A proline in a loop, just past a cysteine and a histidine, marked the binding site on the target, a PLP-dependent transferase from Coriobacteriales. Two neighboring helical stretches completed the site with a mix of charged and nonpolar side chains. An 88-residue minibinder was edited against this surface, each step starting from the best design so far. All structures and changes in binding described here were predicted by computation, and none was measured.

Target sequence: MTVSNDNNLGPLLPAGGGGPSLSALAALRRETDVAVWRRVSDVAQTCAKYLTCHPAVLAVRYPGLTTDASYQEASCTLEGGFGPLVDVCLARDGSWMRYDARHAIGDAREEVLRLERALGTL

Starting binder: SEKEERARKIAERAAERFKDFFKNEELAEEIAEIFADIIKEFKEEGFEKLEEFVENYFNSAEKSGLSEEEIVKKGPKYFAFAEKILNQ

Here is the predicted structure of the unmutated complex.
Amino acid sequence: MTVSNDNNLGPLLPAGGGGPSLSALAALRRETDVAVWRRVSDVAQTCAKYLTCHPAVLAVRYPGLTTDASYQEASCTLEGGFGPLVDVCLARDGSWMRYDARHAIGDAREEVLRLERALGTL
Amino acid sequence: SEKEERARKIAERAAERFKDFFKNEELAEEIAEIFADIIKEFKEEGFEKLEEFVENYFNSAEKSGLSEEEIVKKGPKYFAFAEKILNQ
């Protein structure tokens, strides 16, 4: 468990941008129990929708968002959910961060609250 | 009632923060009233977290340099999501 402390942004870790790779997601899907994949995908979907509304967030990349460039391909190639990975561009400096629902410590509500606390420290 | 009084105080705080962002105080007051109507839909047990969401929204918007137009566009969606999550 990582304790948020200003530079770490809690559940958000540095990312390279460009959004989650569909090939990487397919590999994760093959290695993940169906029920677990559904659960982490549902959490990630909720968090992604929340992040699109947040004033500290410039952009969100998640293949489960219908406006995402990967949505059409992902909807045809990923089964049971769009996966656990949400990429977030911070409005303050344009840096990309990644939320990974596989490390969730609670349900979607609790994870949204964790993200709200982390983003509130900016 | 106590619920209505708490909702009113939260709406007043949001209105005050809107005045800080908008040079047109009449517009800020009208937008704050729209947000107050959204806030009234919250269940009482969610009010403490709602107050936190209100402060975080405006603090984050200020730090991120959002324009008045962006604040008006994002705000209703953010608070509607907060209501959905905090009342569930």

The binder initially met the target through its third and fourth helices. Binder Y57, S60, S64 and L66 gathered around the proline, target P55, while binder N56 and Y78 hydrogen-bonded to target E116.

## Step 1: F81V/K84E

In the fourth helix, binder F81 lay against target T46, K49 and Y50, while binder K84 had no lasting contact. F81V/K84E left predicted binding essentially unchanged and was not kept. The valine touched target K49, Y50 and C53, and the glutamate formed a salt bridge with target K49. That pairing may have offset the loss of the ring and of a hydrogen bond from binder K74.

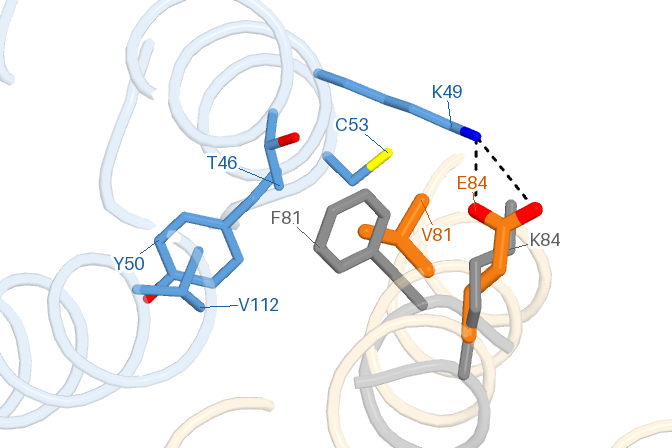
F81V/K84E beside target T46, K49, Y50 and C53, with old side chains in gray, new ones in orange and target residues in blue. In every panel, a dashed line is a polar contact in that particular model; the discussion ignores those that don't recur across predictions.

## Step 2: S64W/K74F/F81S/I85Y

Binder S64 and K74 hydrogen-bonded to the backbone of target P55 and H54, respectively. Binder F81 covered the patch around target Y50, and binder I85 met target R109. The combined edits were predicted to destabilize the complex severely. No reliable pose emerged, though removing two hydrogen-bonding groups and a broad packing surface offered a plausible cause.

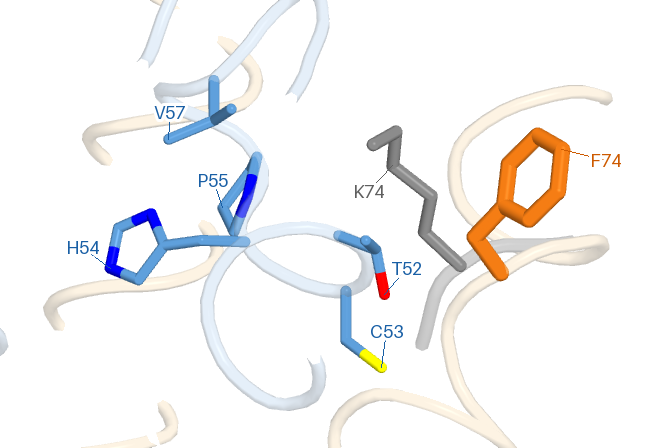
K74F, overlaid on the earlier design's pose, near target T52, C53, H54, P55 and V57.

## Step 3: A61W/F81I

Binder A61 only grazed target P55, whereas binder F81 rested on target T46, K49 and Y50. A61W/F81I was computed to be unfavorable. The variant could not be placed with confidence, leaving open whether tryptophan crowded the loop or the branched isoleucine fitted poorly.

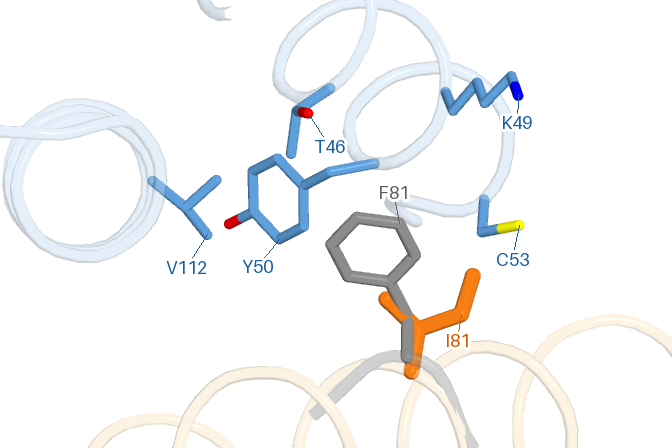
F81I with target T46, K49, Y50, C53 and V112.

## Step 4: K74I/F81Y/I85E

Along the binder's fourth helix, K74 bonded to the backbone of target H54, F81 lay by target Y50, and I85 leaned on target R109. Replacing all three was predicted to destabilize the complex. Glutamate could in principle pair with the arginine, but the pose was too uncertain to show any such compensation for lost nonpolar packing.

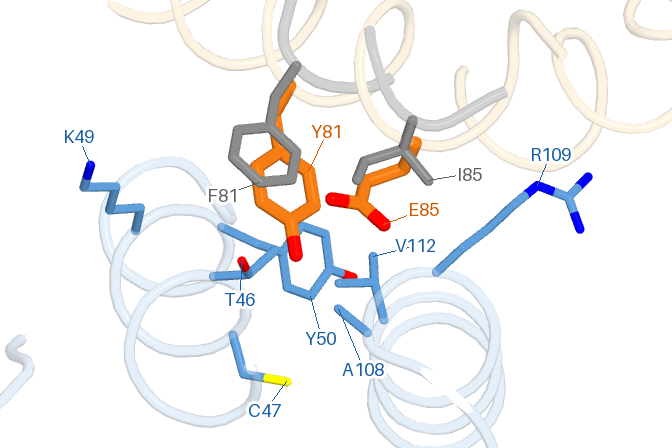
F81Y/I85E, superimposed on the earlier pose, near target T46, K49, Y50, R109 and V112.

## Step 5: F53K/S64L

In the third helix, binder F53 sat against target L113 and E116, and binder S64 bonded to the backbone of target P55. The computed effect of F53K/S64L was unfavorable, and the new contacts could not be established. Lysine may have covered the target's leucine poorly, and the edit at binder position 64 removed a hydrogen-bonding hydroxyl.

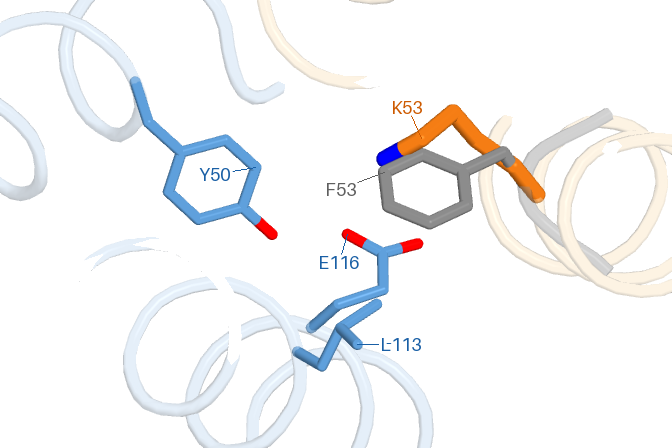
F53K, laid over the earlier pose, with target Y50, L113 and E116.

## Step 6: K74F/Y78K

Binder K74 bonded to the backbone of target H54, while binder Y78 spanned the site, touching target C53 and H54 and hydrogen-bonding to E116. K74F/Y78K was predicted to destabilize the complex. No dependable arrangement was found, but the result suggested that the amine and the aromatic ring could not simply trade places.

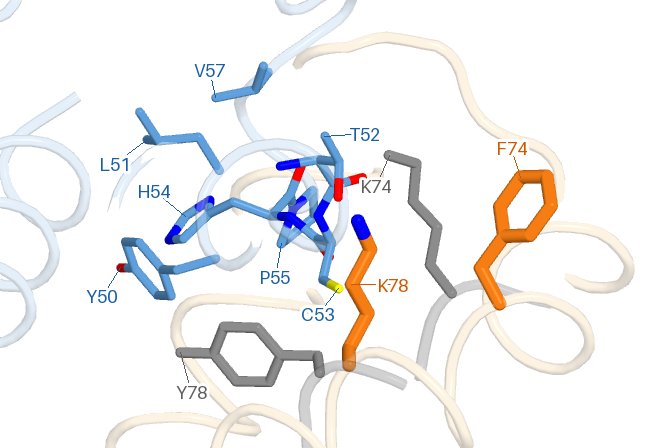
K74F/Y78K, placed on the earlier pose, with target Y50 through P55 and V57.

## Step 7: S64M/F81E

These edits replaced binder S64, bonded to the backbone of target P55, and binder F81, seated on target T46, K49 and Y50. Together they were computed to be unfavorable. The geometry remained uncertain, so a lost hydrogen bond and the cost of burying a carboxylate were only possible explanations.

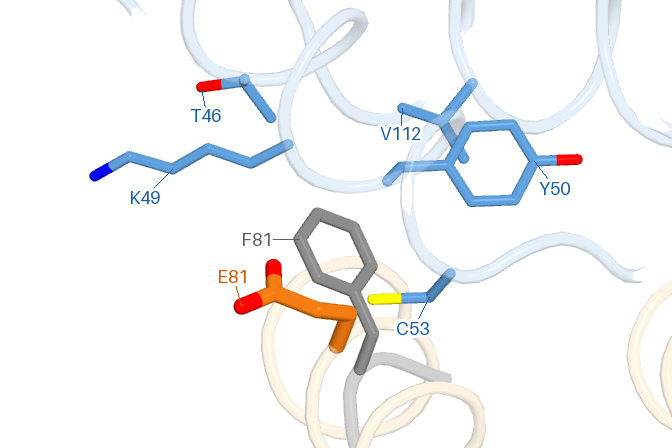
F81E near target T46, K49, Y50, C53 and V112.

## Step 8: S60Q/K77F

Binder S60 lay against target P55, and binder K77 against target C53. A less stable complex was predicted for S60Q/K77F. Both edits added bulk where the surfaces already met and may have crowded them, although there was no trustworthy pose to confirm this.

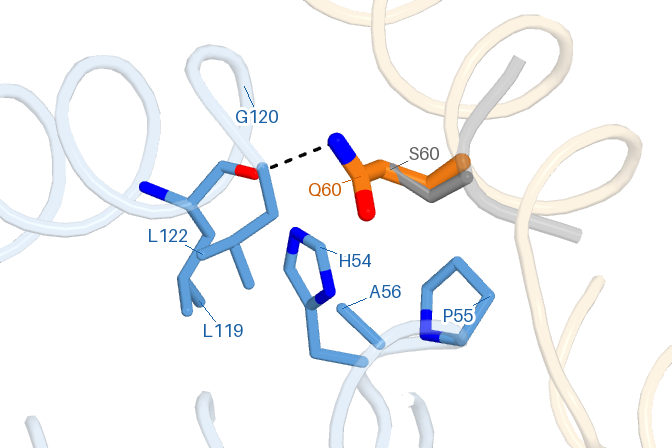
S60Q among target H54, P55, A56, L119, G120 and L122.

## Step 9: F53L/N56L

Binder F53 covered target L113 and E116, and binder N56, one turn away, hydrogen-bonded to that glutamate. Changing both to leucine was computed to be unfavorable. The binder's placement was unresolved, but leucine lacks both the broad ring and the donor amide, and may have left the target's carboxylate short of a partner.

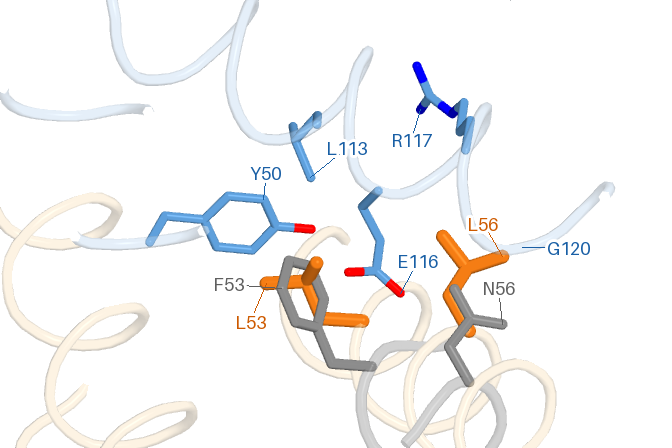
F53L/N56L with target Y50, L113, E116, R117 and G120.

## Step 10: F21Q/K49L

Binder F21, in the first helix, had no persistent target contact, while binder K49, in the third, held its positive charge close to target R117. F21Q/K49L was predicted to stabilize the complex and became the best design so far. The leucine settled against target L113, and binder E52 gained a salt bridge with target R117, although binder K74 lost its bond to target H54. Exchanging charge repulsion for nonpolar packing was a likely reason, but the two edits were not tested separately.

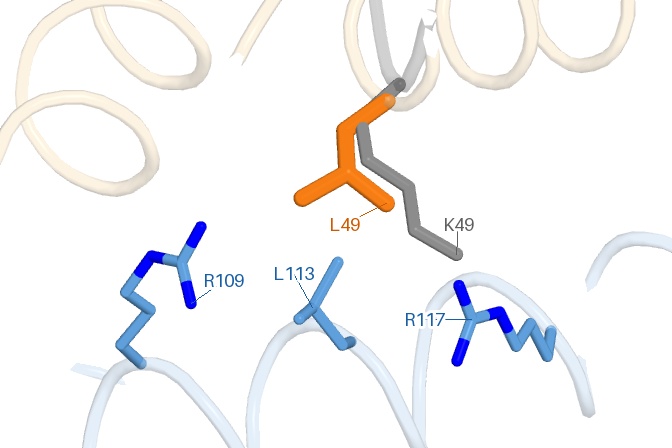
K49L beside target R109, L113 and R117.

## Step 11: Y57F/E62K

Binder Y57 rested on target P55, and binder E62, in the same helix, made no regular contact. The pair of edits was computed to be favorable and was carried forward. Phenylalanine stayed on the proline, and the new lysine found no partner on the target. Binder K74 now bonded to the backbone of target H54 and V57, and binder K77 met target C53. Losing the hydroxyl may have let the binder sit better on the loop, though the charge reversal could also have contributed.

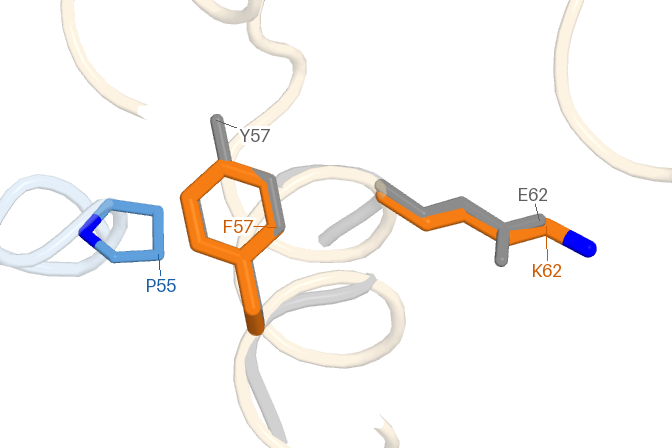
Y57F/E62K with target P55.

## Step 12: E52F/K77W

Binder E52 formed the salt bridge with target R117, and binder K77 touched target C53. Aromatic residues at both positions were predicted to destabilize the complex. The phenylalanine lay against target E116 and R117, and the tryptophan remained on C53. Contact was therefore preserved, but it probably did not repay the lost charge pairing.

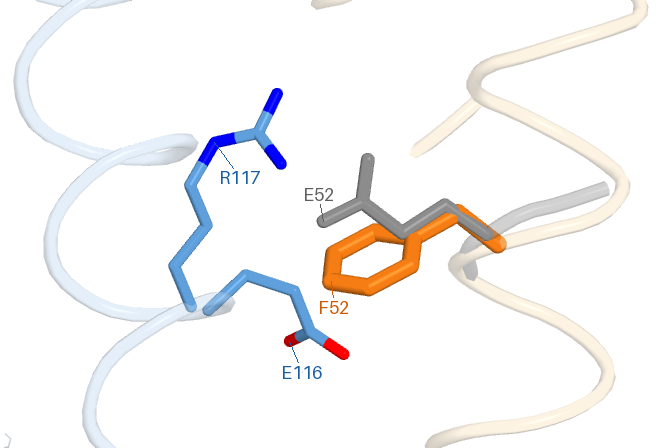
E52F next to target E116 and R117.

## Step 13: F22I/I31L/A36E

Binder F22, in a loop, and I31 and A36, in the second helix, had no sustained contact with the target. F22I/I31L/A36E was computed to be favorable, and all three edits were retained. The new residues did not engage the target either, so contacts did not explain the gain. An indirect effect on the binder's fold was possible.

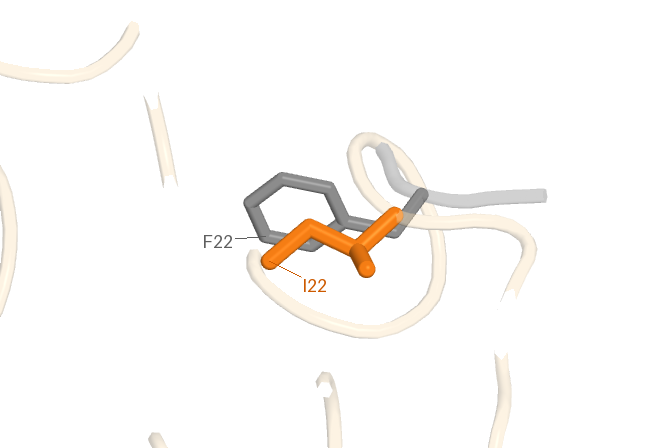
F22I, with the old binder overlaid on the new pose and no target residue near enough to draw.

## Step 14: F53H/F57K

Two rings on the third helix were replaced: binder F53, against target L113 and E116, and binder F57, against target P55. The change was computed to be strongly unfavorable, and no credible pose was obtained. Putting polar side chains at both positions probably weakened two hydrophobic contacts at once.

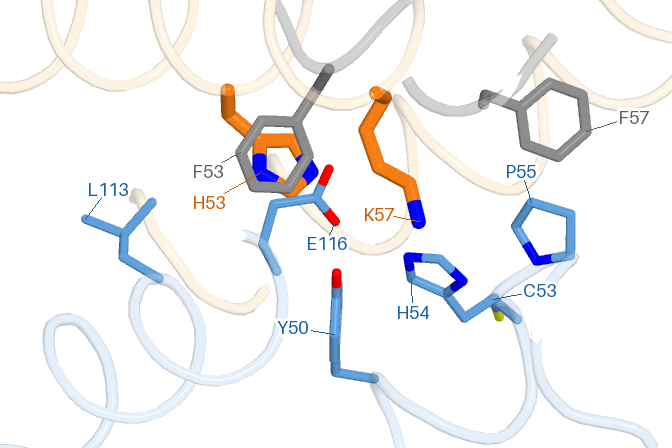
F53H/F57K with target Y50, C53, H54, P55, L113 and E116.

## Step 15: E45Y/K74F/F81E

Binder E45 had no consistent contact, binder K74 bonded to the backbone of target T52 and H54, and binder F81 touched target T46, K49, Y50 and V112. The three edits were predicted to destabilize the complex. The tyrosine merely brushed target R109, the new phenylalanine made no lasting contact, and the glutamate lay on target K49, Y50 and C53 without a salt bridge. Lost backbone bonds and an unpaired charge were the likely costs.

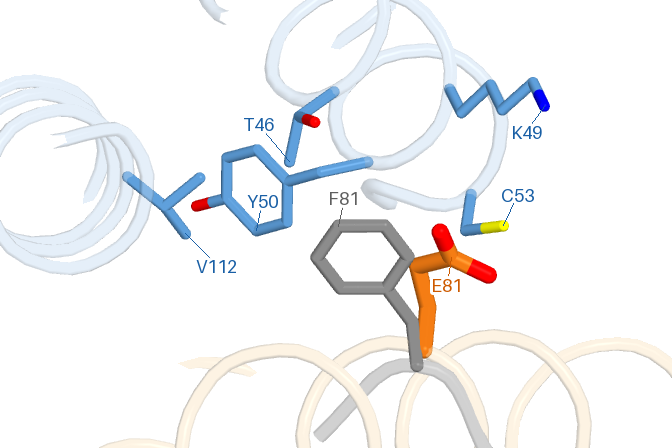
F81E alongside target T46, K49, Y50, C53 and V112.

## Step 16: F57Y/A61T/S64M/F81Y

Around target P55, binder F57 supplied packing, A61 a glancing contact and S64 a hydrogen bond to the backbone. Binder F81 still occupied the patch by target Y50. This combination was computed to be unfavorable. Binder Y57 and T61 both met the proline, the methionine exchanged the hydrogen bond for contact with target A56 and A91, and binder Y81 touched target K49, Y50 and C53. The missing bond, or the hydroxyls added at nonpolar contacts, may have been responsible.

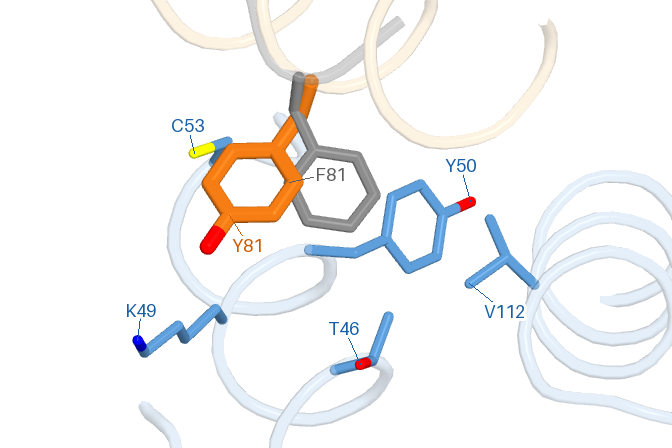
F81Y near target T46, K49, Y50, C53 and V112.

## Step 17: D20E/V54L/E68D/F81L

Binder D20, V54 and E68 lacked stable target contacts, whereas binder F81 reached target T46, K49, Y50 and V112. These conservative edits were predicted to stabilize the complex, giving a new best design so far. Binder L81 touched only target C53, and the other three stayed out of contact. The smaller footprint did not account for the result, which may have reflected the fit of the leucine or adjustments within the binder.

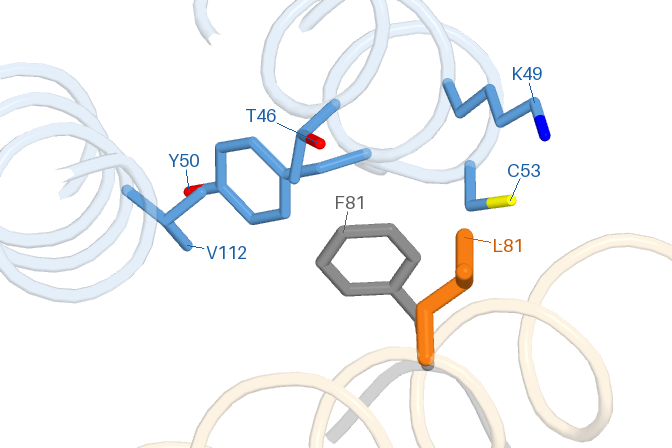
F81L with target T46, K49, Y50, C53 and V112.

## Step 18: F57L/K63H/K77T

Binder F57, K63 and K77 lay against target P55, L122 and C53, respectively. A large destabilization of the complex was predicted for F57L/K63H/K77T. Each new residue kept its partner, and the histidine added a hydrogen bond to the backbone of target L122. Despite some new packing elsewhere, binder F53 lost target L113, and binder K74 lost its bonds to target H54 and V57. The smaller side chains at binder positions 57 and 77 may have shifted the helices away from these interactions.

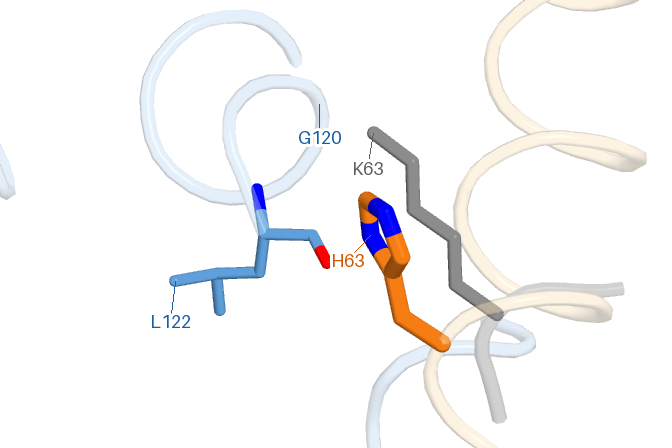
K63H beside target G120 and L122.

## The final design and the target's preferences

The best design overall came from step 17 and was predicted to bind far better than the start. It carried D20E/F21Q/F22I/I31L/A36E/K49L/V54L/Y57F/E62K/E68D/F81L, and its interface was modelled with confidence.

Final binder: SEKEERARKIAERAAERFKEQIKNEELAEELAEIFEDIIKEFKEEGFELLEEFLENFFNSAKKSGLSDEEIVKKGPKYFALAEKILNQ

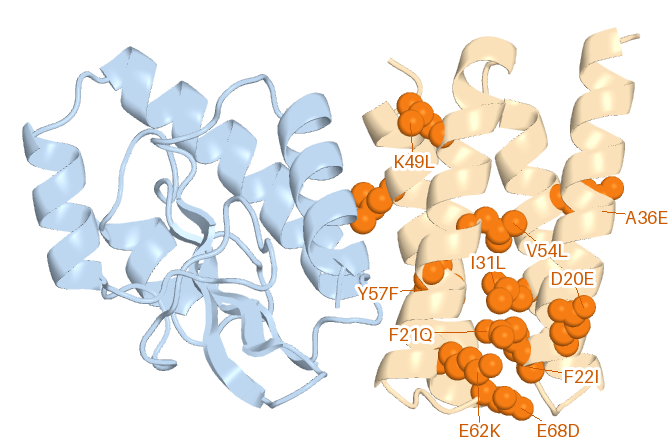
The whole final complex, with the target in pale blue, the binder in pale orange and side chains that differ from the start as orange spheres.

Because edits always came in groups, the preferences of single positions remained inferences. At the target's loop, the predictions favored phenylalanine at binder position 57, joined by binder S60 and L66 around target P55. They also favored hydrogen-bond donors, binder S64 and K74, facing the target's backbone, with binder K77 and Y78 against target C53.

Along the target helix bearing L113, E116 and R117, the favored design placed a nonpolar ring at binder position 53, donors at 56 and 78 for the glutamate, and an acid at 52 for the arginine, with leucine replacing lysine at 49. Near the binder's end it used nonpolar side chains: L81 on target C53, I85 on target T46, R109 and V112, and L86 on target L113. Nonpolar character at binder position 81 was no guarantee, since leucine, valine and isoleucine appeared in favorable, neutral and unfavorable combinations, respectively.

The predictions argued against combinations that left a positive charge near target R117, put polar residues at binder positions 53, 57 or 81, or traded the polar interactions at 52, 56, 64 and 74 for hydrophobic bulk.